Side-chain chemistry at a nanobody interface with fungal nuclear transport factor 2

This site on fungal nuclear transport factor 2 poses a mixed chemical problem. Its helices present aromatic rings among glutamines and asparagines, with polar loops alongside, so a binder must cover nonpolar surface while replacing the hydrogen bonds that nearby groups would otherwise make with water.

The target sequence is: MDPNSAAAQVAQQFSDFYYQSFDNNRTALNNLYRPTSVMTFETGKFTGAEIIEKLSTLPFNKVQHKITTVDAHIIDPATQTLLVMVTGQLLVDDEQNPQYFAQSFVLVKEETSGSYYISHDLFRLNYS

The starting nanobody (VHH) is: EVQLVESGGGLVQAGGSLRLSCVASGITVQFAKIAWYRQPPGNERDWVATILISDIEYADSVKGRFTVSRDNAKNTLYLQMNSLEPEDTATYYCWDEYHKIWGQGTLVTVSS

Predicted structure:
Amino acid sequence: MDPNSAAAQVAQQFSDFYYQSFDNNRTALNNLYRPTSVMTFETGKFTGAEIIEKLSTLPFNKVQHKITTVDAHIIDPATQTLLVMVTGQLLVDDEQNPQYFAQSFVLVKEETSGSYYISHDLFRLNYS
Amino acid sequence: EVQLVESGGGLVQAGGSLRLSCVASGITVQFAKIAWYRQPPGNERDWVATILISDIEYADSVKGRFTVSRDNAKNTLYLQMNSLEPEDTATYYCWDEYHKIWGQGTLVTVSS
């Protein structure tokens, strides 16, 4: 598999995993972040353990994400670092009208474990 | 394309141990839901264990004797089988739940 196809496959698989976990078992996402990870969530900025706390304290009882697009760029082939951009919709609680979102991730593959982690995470609702 | 290749099967005496490997390609096991199944001679495939994220579930018949682990660097799942009994004799398969793909299987024979 050529590197661009492999990156696209990883990005799609990661995105499916991320939002399924977010919607159904959000604490499973904790192991994807590191003390050095940085997240922008709307207007707030969070690092390391603050990211975990932010995700655990979001003000809703249930959420459903629907992915529309996933794109990936290889940022650094030596470290297998990927830029992932996701667009989609989400429904919060029993709302009938979905909100549109965009979210970008930088995935870094740890050399020793072979595991990907999220070094950067940027989430925005799309305003009209 | 997604492929799963099992290995490590063989002949072992009762009470012994074996470690099976499931090497994946075309998927990243870190983000996959993968299960082990086994098919005793002349029987249907029986569920053995499933791993998703950090959750691992085992069939009652193997709980305490079998352990699943994942090595993301090698993109490989393992099934460590201890205290083997003759009824553990089967062809062991790994299964990717999301892509609906079986491996080719690896035969384990446990002699008394």
């Amino acid at each position: 598999m050529d590197p661009n196809s492999a990156a696209a496959q990883v990005a799609q698989q990661f995105s499916d995993f991320y939002y399924q976990s977010f919607d159904n078992n959000r604490t499973a996402l904790n192991n994807l972040y590191r003390p050095t990870s940085v997240m922008t969530f709307e207007t707030g900025k969070f690092t390391g353990a603050e990211i975990i706390e932010k995700l655990s304290t979001l003000p809703f009882n249930k959420v459903q994400h629907k992915i529309t697009t996933v794109d990936a760029h290889i940022i650094d082939p030596a470290t297998q670092t990927l830029l992932v951009m996701v667009t989609g919709q989400l429904l919060v609680d029993d709302e009938q009208n979905p909100q549109y979102f965009a979210q970008s991730f930088v995935l870094v593959k740890e050399e020793t474990s072979g595991s990907y982690y999220i070094s950067h995470d940027l989430f925005r609702l799309n305003y009209s | 394309e997604v492929q799963l290749v099992e290995s490590g099967g063989g002949l072992v005496q009762a009470g012994g141990s074996l470690r099976l490997s499931c090497v994946a390609s075309g998927i990243t096991v870190q983000f996959a839901k993968i299960a082990w199944y086994r098919q005793p001679p002349g029987n249907e495939r029986d569920w053995v264990a499933t791993i998703l994220i950090s959750d691992i579930e085992y069939a009652d018949s193997v709980k305490g004797r079998f352990t699943v682990s994942r090595d993301n660097a090698k993109n490989t799942l393992y099934l460590q089988m201890n205290s083997l009994e003759p009824e553990d004799t089967a062809t062991y398969y790994c299964w990717d739940e999301y892509h609906k793909i079986w491996g080719q299987g690896t035969l384990v024979t446990v002699s008394s």

All structures and outcomes here come from computation, and none from experiment. Residues are numbered sequentially along each chain, without an antibody scheme. Mutations are always in the binder, and each variant is compared with the parent sequence, the best design up to that point.

1. F31Y/Y98F alters Phe31 in CDR1, which rests against target Gln13, Phe14, Phe17 and Tyr116, and Tyr98 in CDR3, which hydrogen-bonds to target Gln20. The pair is computed to be strongly unfavorable. No reliable binding mode emerges; burying a hydroxyl among aromatic rings may be costly, although either mutation could be responsible.

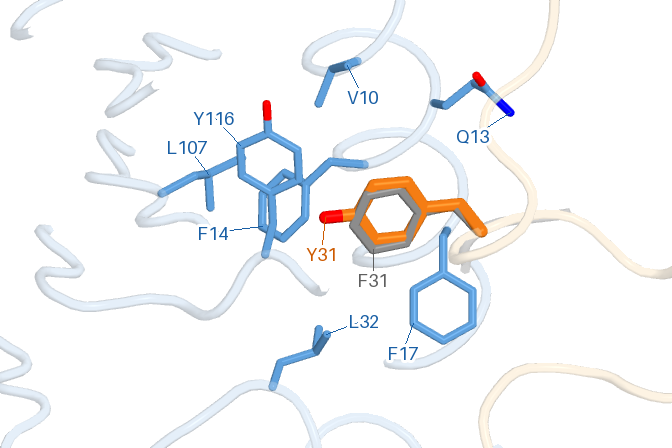
F31Y near target Phe14, Phe17 and Tyr116, with the old side chain gray, the new one orange and target residues blue. Only one of the repeated predictions is pictured each time, with dashes for its possible hydrogen bonds; some don't hold up in repeat predictions, and the text doesn't count them.

2. I27E/Q30L changes two CDR1 residues: Ile27 grazes target Gln9 and Gln13, while Gln30 lies against target Ser115 and Tyr116 and hydrogen-bonds to the latter's backbone. The variant scores far below the parent sequence and cannot be placed with confidence. Leucine's inability to make that bond is one plausible cause.

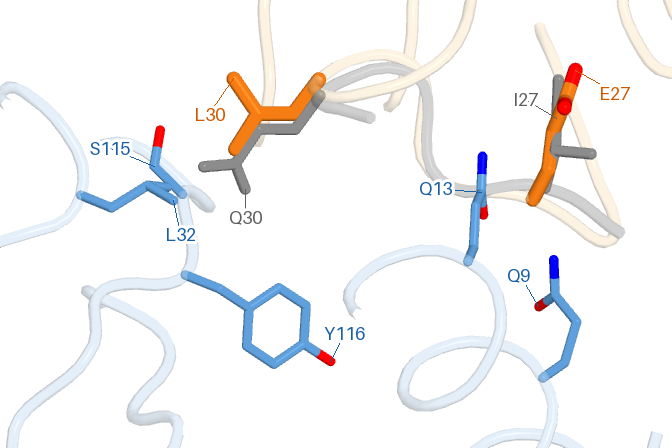
I27E/Q30L overlaid on the earlier pose, near target Gln9, Gln13, Ser115 and Tyr116.

3. V29S/I34L replaces CDR1 residues that have no persistent contact with the target. It comes out behind in the prediction. Neither new residue engages the target, though binder Tyr98 now leans on target Gln20. The contacts do not explain the decline.

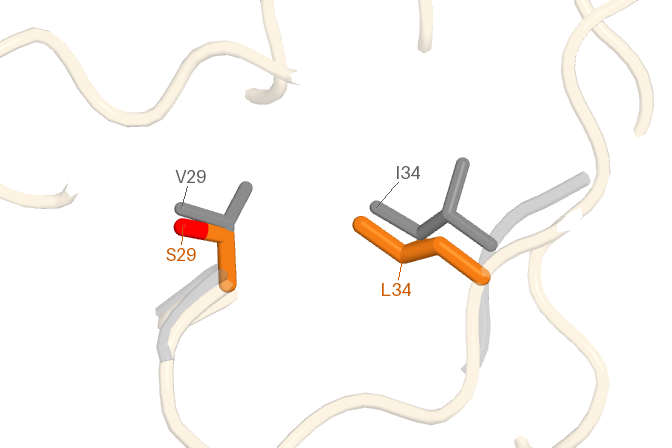
V29S/I34L, with no target residue close enough to draw.

4. T28I/Y98F removes the hydroxyls of Thr28, whose CDR1 backbone bonds to target Gln13, and Tyr98, the partner of target Gln20. The prediction is essentially unchanged, and the starting sequence is retained. Ile28 keeps the backbone bond and adds packing with target Val10 and Gln13, while Phe98 touches Gln20 without bonding. Gains and losses may cancel.

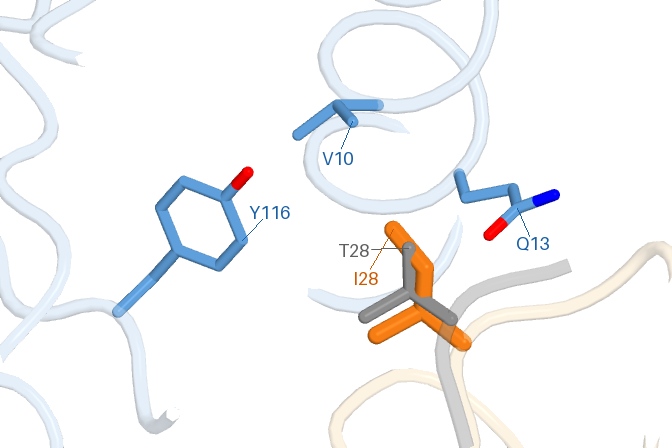
T28I beside target Val10, Gln13 and Tyr116.

5. I53Y enlarges a CDR2 residue that contacts target Phe17 and Ala28. It scores about level with the parent sequence and is not kept. Tyr53 reaches target Phe17, Asn31 and Leu32 and bonds to the Asn31 backbone, but binder Tyr98 loses its bond to target Gln20, perhaps offsetting this.

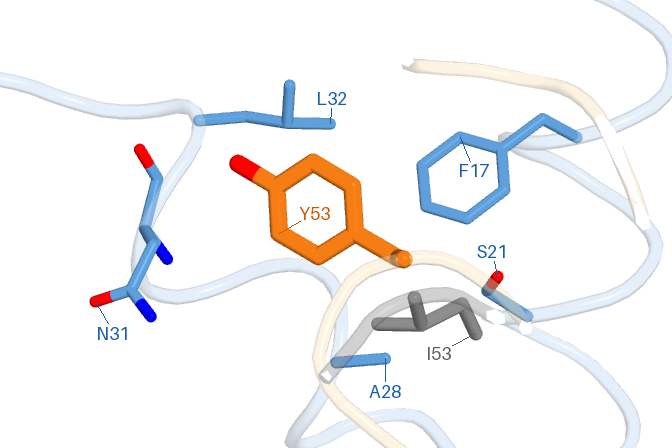
I53Y near target Phe17, Ala28, Asn31 and Leu32.

6. Q30I/I53L exchanges Gln30, bonded to the target's Tyr116 backbone, and Ile53, set against target Phe17 and Ala28. The result falls far behind in the prediction, with no dependable pose. Since position 53 has accepted tyrosine, the missing amide at 30 seems the likelier cause.

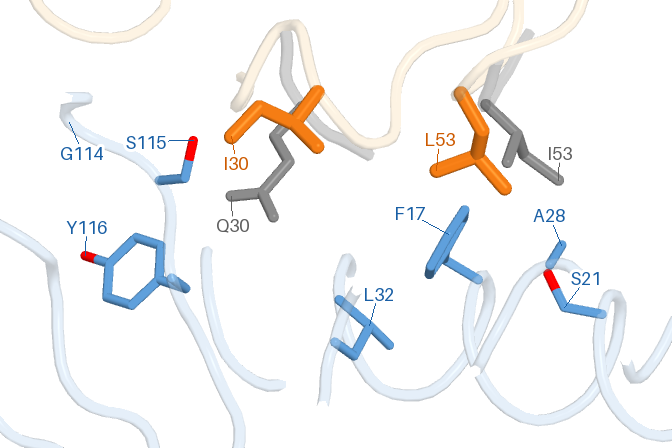
Q30I/I53L overlaid on the earlier pose, near target Phe17, Ala28, Ser115 and Tyr116.

7. G26E/T28V modifies CDR1 residues whose backbones bond to target Gln9 and Gln13, respectively. The combination is computed to be favorable and becomes the parent sequence. Glu26 meets target Met1, Val28 covers target Val10 and Gln13, and both backbones bond to Gln13. Added packing probably helps, though the mutations' contributions cannot be separated.

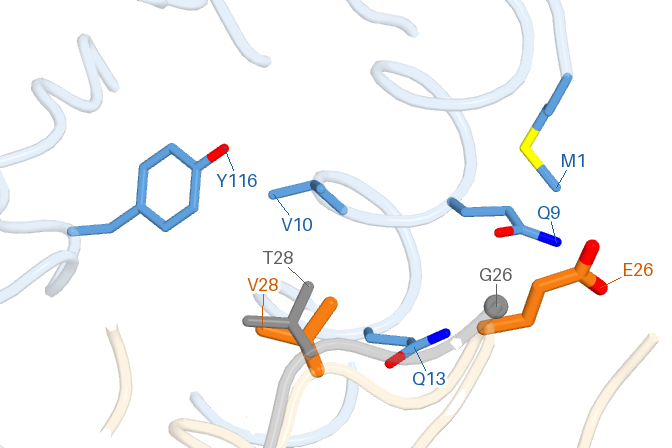
G26E/T28V beside target Met1, Gln9, Val10 and Gln13.

8. Q30D/Y98F alters the residues that hydrogen-bond to the target's Tyr116 backbone and Gln20, respectively. This variant scores far below the parent sequence, and its placement is uncertain. Aspartate is shorter than glutamine, charged and lacks a side-chain donor, suggesting that polarity alone is insufficient at position 30.

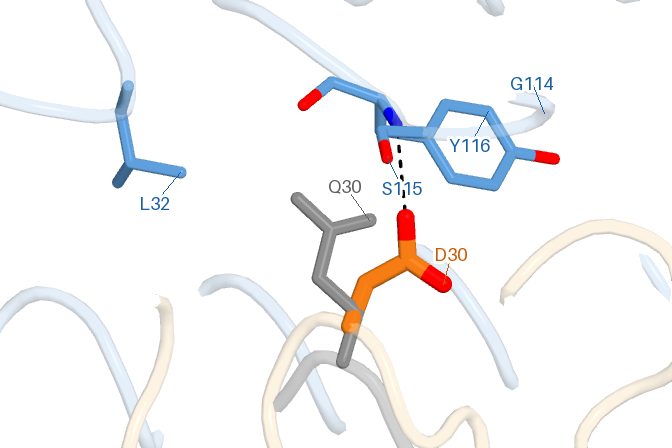
Q30D near target Leu32, Gly114, Ser115 and Tyr116.

9. A32V enlarges a CDR1 alanine with no consistent target contact. It comes out ahead in the prediction and is carried forward. Val32 touches target Gln13, while binder Tyr98 now lies against target Gln13 and Asp16 and bonds to Asp16. The added methyl groups may fill a gap and help position CDR3.

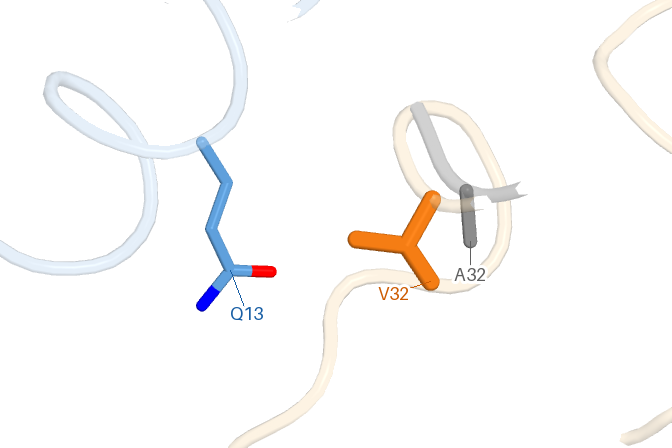
A32V beside target Gln13.

10. F31Y/S54E changes Phe31, seated among the target's aromatic rings, and CDR2 Ser54, which only brushes target Asn31. The pair is computed to be highly unfavorable, yielding no trustworthy complex. Suspicion again falls on the tyrosine hydroxyl, although the new charge could contribute.

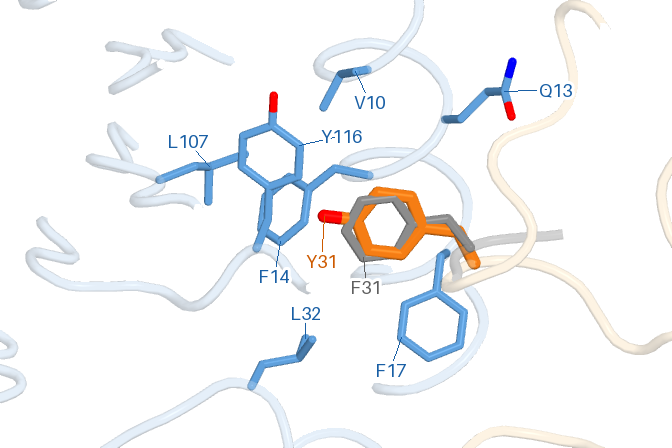
F31Y among target Gln13, Phe14, Phe17 and Tyr116.

11. F31M/I53V replaces the same phenylalanine along with Ile53, both in contact with target Phe17. The variant scores below the parent sequence. Met31 keeps the ring's partners and Val53 touches target Phe17 and Asn31, but binder Glu26 and Val28 lose packing against the helix. Flexible methionine may seat CDR1 less firmly.

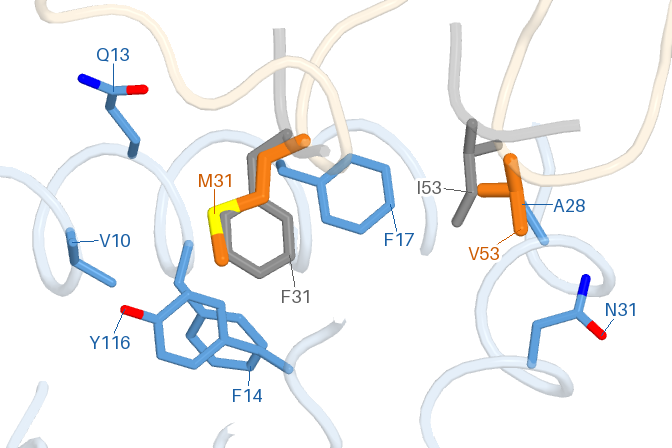
F31M/I53V near target Phe14, Phe17, Asn31 and Tyr116.

12. L52R/I53G substitutes two CDR2 residues that rest on target Phe17. It scores above the parent sequence and takes its place. Arg52 retains Phe17 and adds packing and a hydrogen bond with target Gln20; Gly53 scarcely reaches Phe17, and binder Ser54 bonds to target Asn31. Arginine plausibly suits this boundary by combining a nonpolar stem with a polar tip, though glycine may also relax the loop.

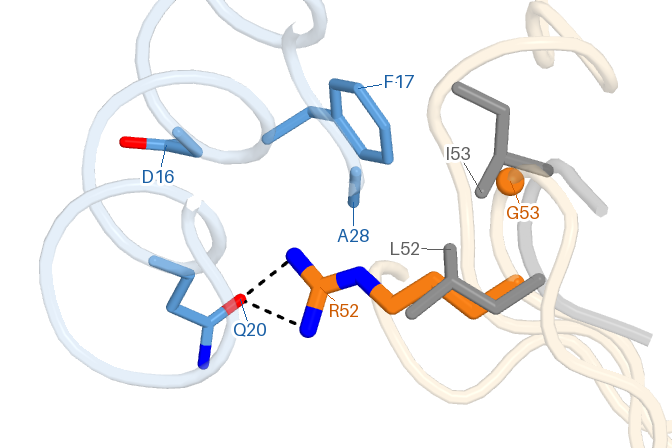
L52R/I53G beside target Asp16, Phe17, Gln20 and Ala28.

13. E26K/Y98V changes Glu26, now touching target Met1 and bonded to target Gln9 and Gln13, and Tyr98, which spans target Gln13 and Asp16. The pair is computed to be unfavorable. Lys26 retains Met1 and makes backbone bonds, whereas Val98 disengages. Losing tyrosine's reach and its Asp16 bond is a likely cost, not separable from the charge reversal.

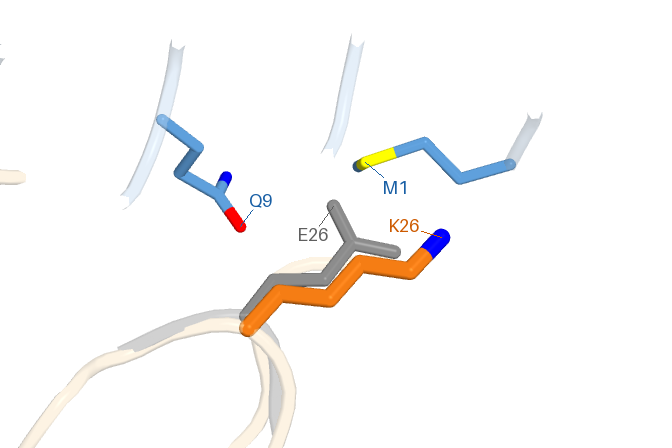
E26K near target Met1 and Gln9.

14. Q30Y/V32S replaces Gln30, beside target Ser115 and Tyr116, and Val32, against target Gln13. The variant comes out far behind in the prediction, without a credible binding geometry. A bulky ring probably cannot reproduce glutamine's bond to the backbone, and serine may forfeit valine's packing.

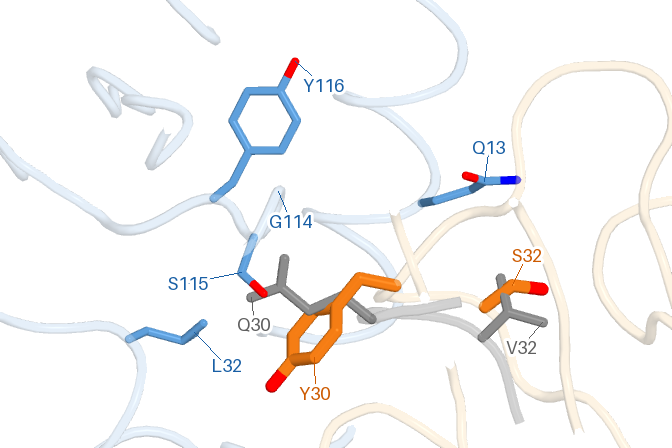
Q30Y/V32S near target Gln13, Ser115 and Tyr116.

15. Q30S/F31Y alters adjacent residues that both contact target Tyr116. It scores far below the parent sequence. Ser30 merely grazes target Phe17, while Tyr31 keeps target Gln13, Phe14 and Phe17. Neither holds Tyr116, and binder Glu26 and Arg52 also lose contacts, suggesting a wider loosening.

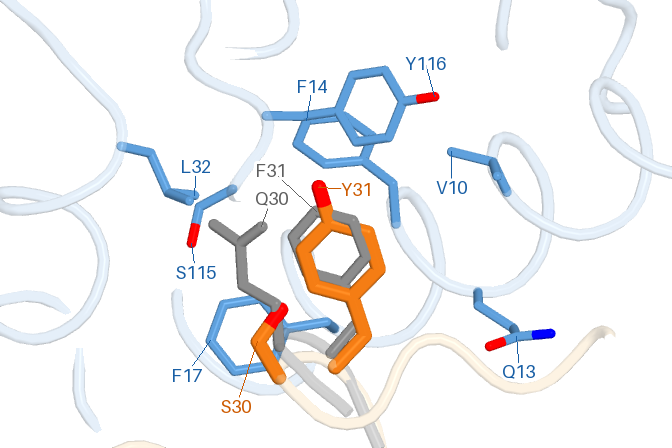
Q30S/F31Y among target Phe14, Phe17, Ser115 and Tyr116.

16. S54T adds a methyl group to the serine that bonds to target Asn31. The mutation is computed to be neutral and is not adopted. Thr54 makes only glancing contact with Asn31, so that hydrogen bond appears to contribute little.

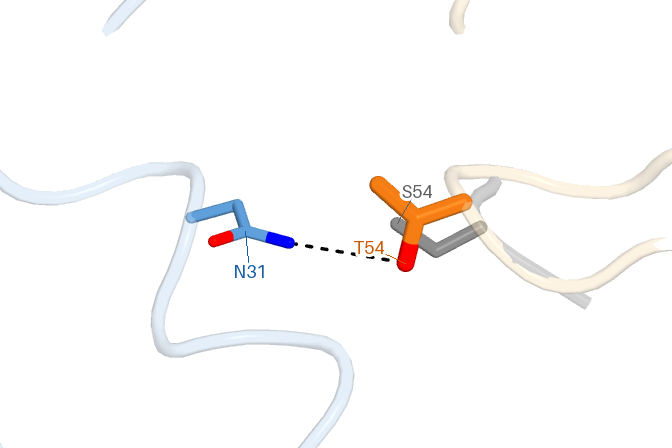
S54T beside target Asn31.

17. F31Y/Y98L changes Phe31, in the target's aromatic cluster, and Tyr98, bonded to target Asp16. The prediction puts this variant behind. Leu98 retains only target Gln13, and binder Tyr31 and Gln30 both lack packing with target Tyr116. The added hydroxyl may displace CDR1, compounding the lost Asp16 bond.

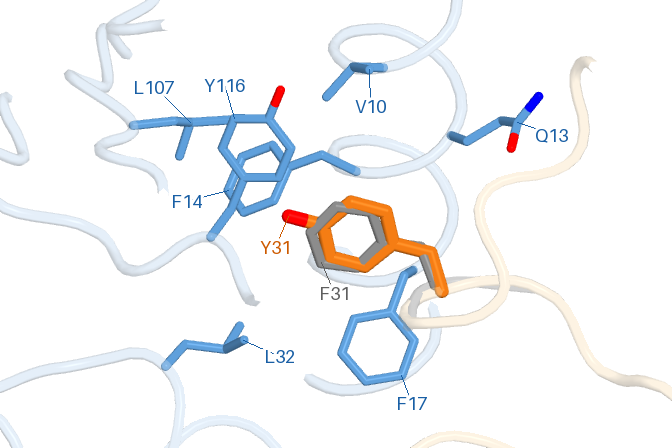
F31Y near target Gln13, Phe14, Phe17 and Tyr116.

18. R52K/G53Q exchanges Arg52, which bridges target Phe17 and Gln20, and Gly53, at the fringe of Phe17. It scores on a par with the parent sequence, which is retained. Lys52 preserves the ring contact and the Gln20 bond, Gln53 meets Phe17, and binder Ser54 loses its bond. Lysine can apparently serve much as arginine does.

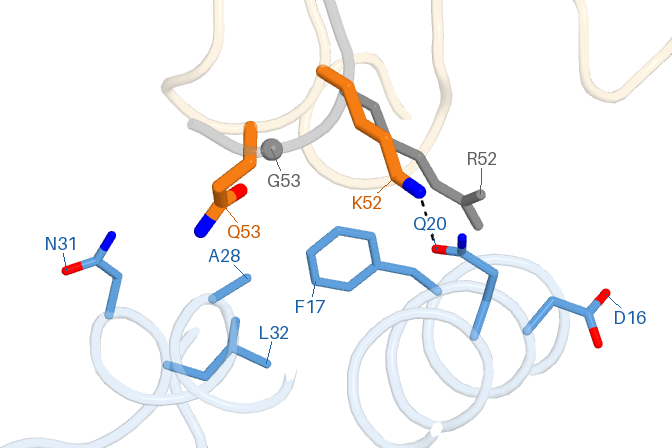
R52K/G53Q near target Phe17, Gln20 and Asn31.

19. F31D puts a carboxylate in place of the ring contacting target Gln13, Phe14, Phe17 and Tyr116. This mutation is computed to be strongly unfavorable. The binder adopts a different pose in which Asp31 has no lasting contact, probably because a charge is costly to bury among aromatic rings.

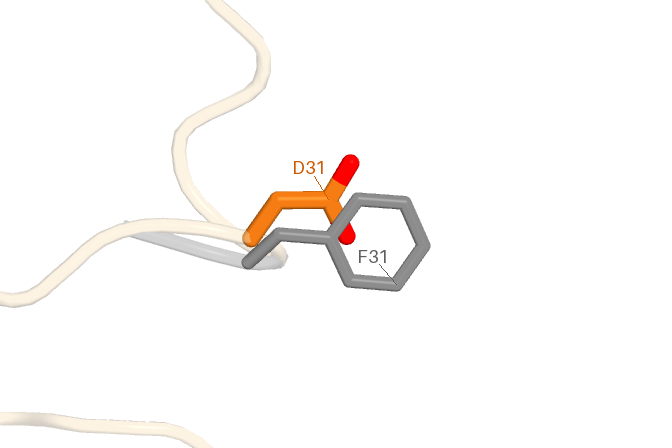
F31D, with the old binder overlaid on the new pose and no target residue close enough to draw.

The best design overall carries G26E/T28V/A32V/L52R/I53G. It scores far above the starting nanobody, and its interface is predicted with confidence.

Its sequence is: EVQLVESGGGLVQAGGSLRLSCVASEIVVQFVKIAWYRQPPGNERDWVATIRGSDIEYADSVKGRFTVSRDNAKNTLYLQMNSLEPEDTATYYCWDEYHKIWGQGTLVTVSS

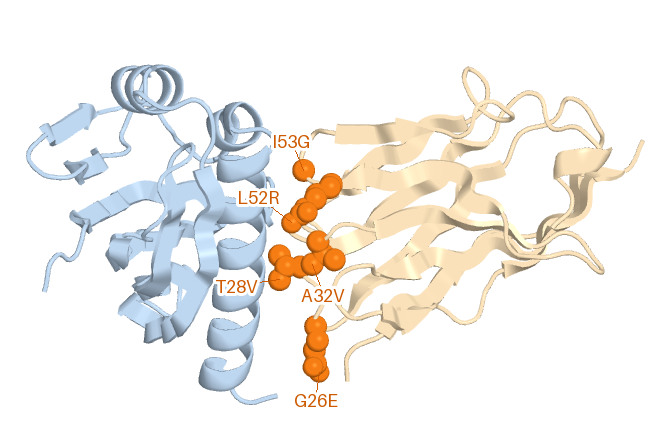
The final complex, with the target pale blue, the binder pale orange and side chains that differ from the start as orange spheres.

The predictions favor a binder centered on CDR1, with Phe31 against target Phe14, Phe17 and Tyr116, and Gln30 bonded to the Tyr116 backbone. Around this core they favor small branched side chains at binder positions 28 and 32 to cover target Val10 and Gln13, together with Glu26 beside target Met1 and Gln9. A long hydrogen-bond donor, arginine or lysine, suits position 52 between target Phe17 and Gln20, and Tyr98 supplies the reach to target Asp16. Binder positions 53 and 54 appear more permissive. The hydrogen bonds from binder Asp55, Asn72 and Ala73 to target loops remain untested by mutation.

The changes to avoid, according to the predictions, are chiefly replacements of binder Gln30 or Phe31, even by tyrosine for phenylalanine. Every variant altering either falls behind, although only F31D isolates such an effect. Variants with an aliphatic residue at 98 also score lower, as does V29S/I34L, which cautions against assuming that loop residues without target contacts are free to vary.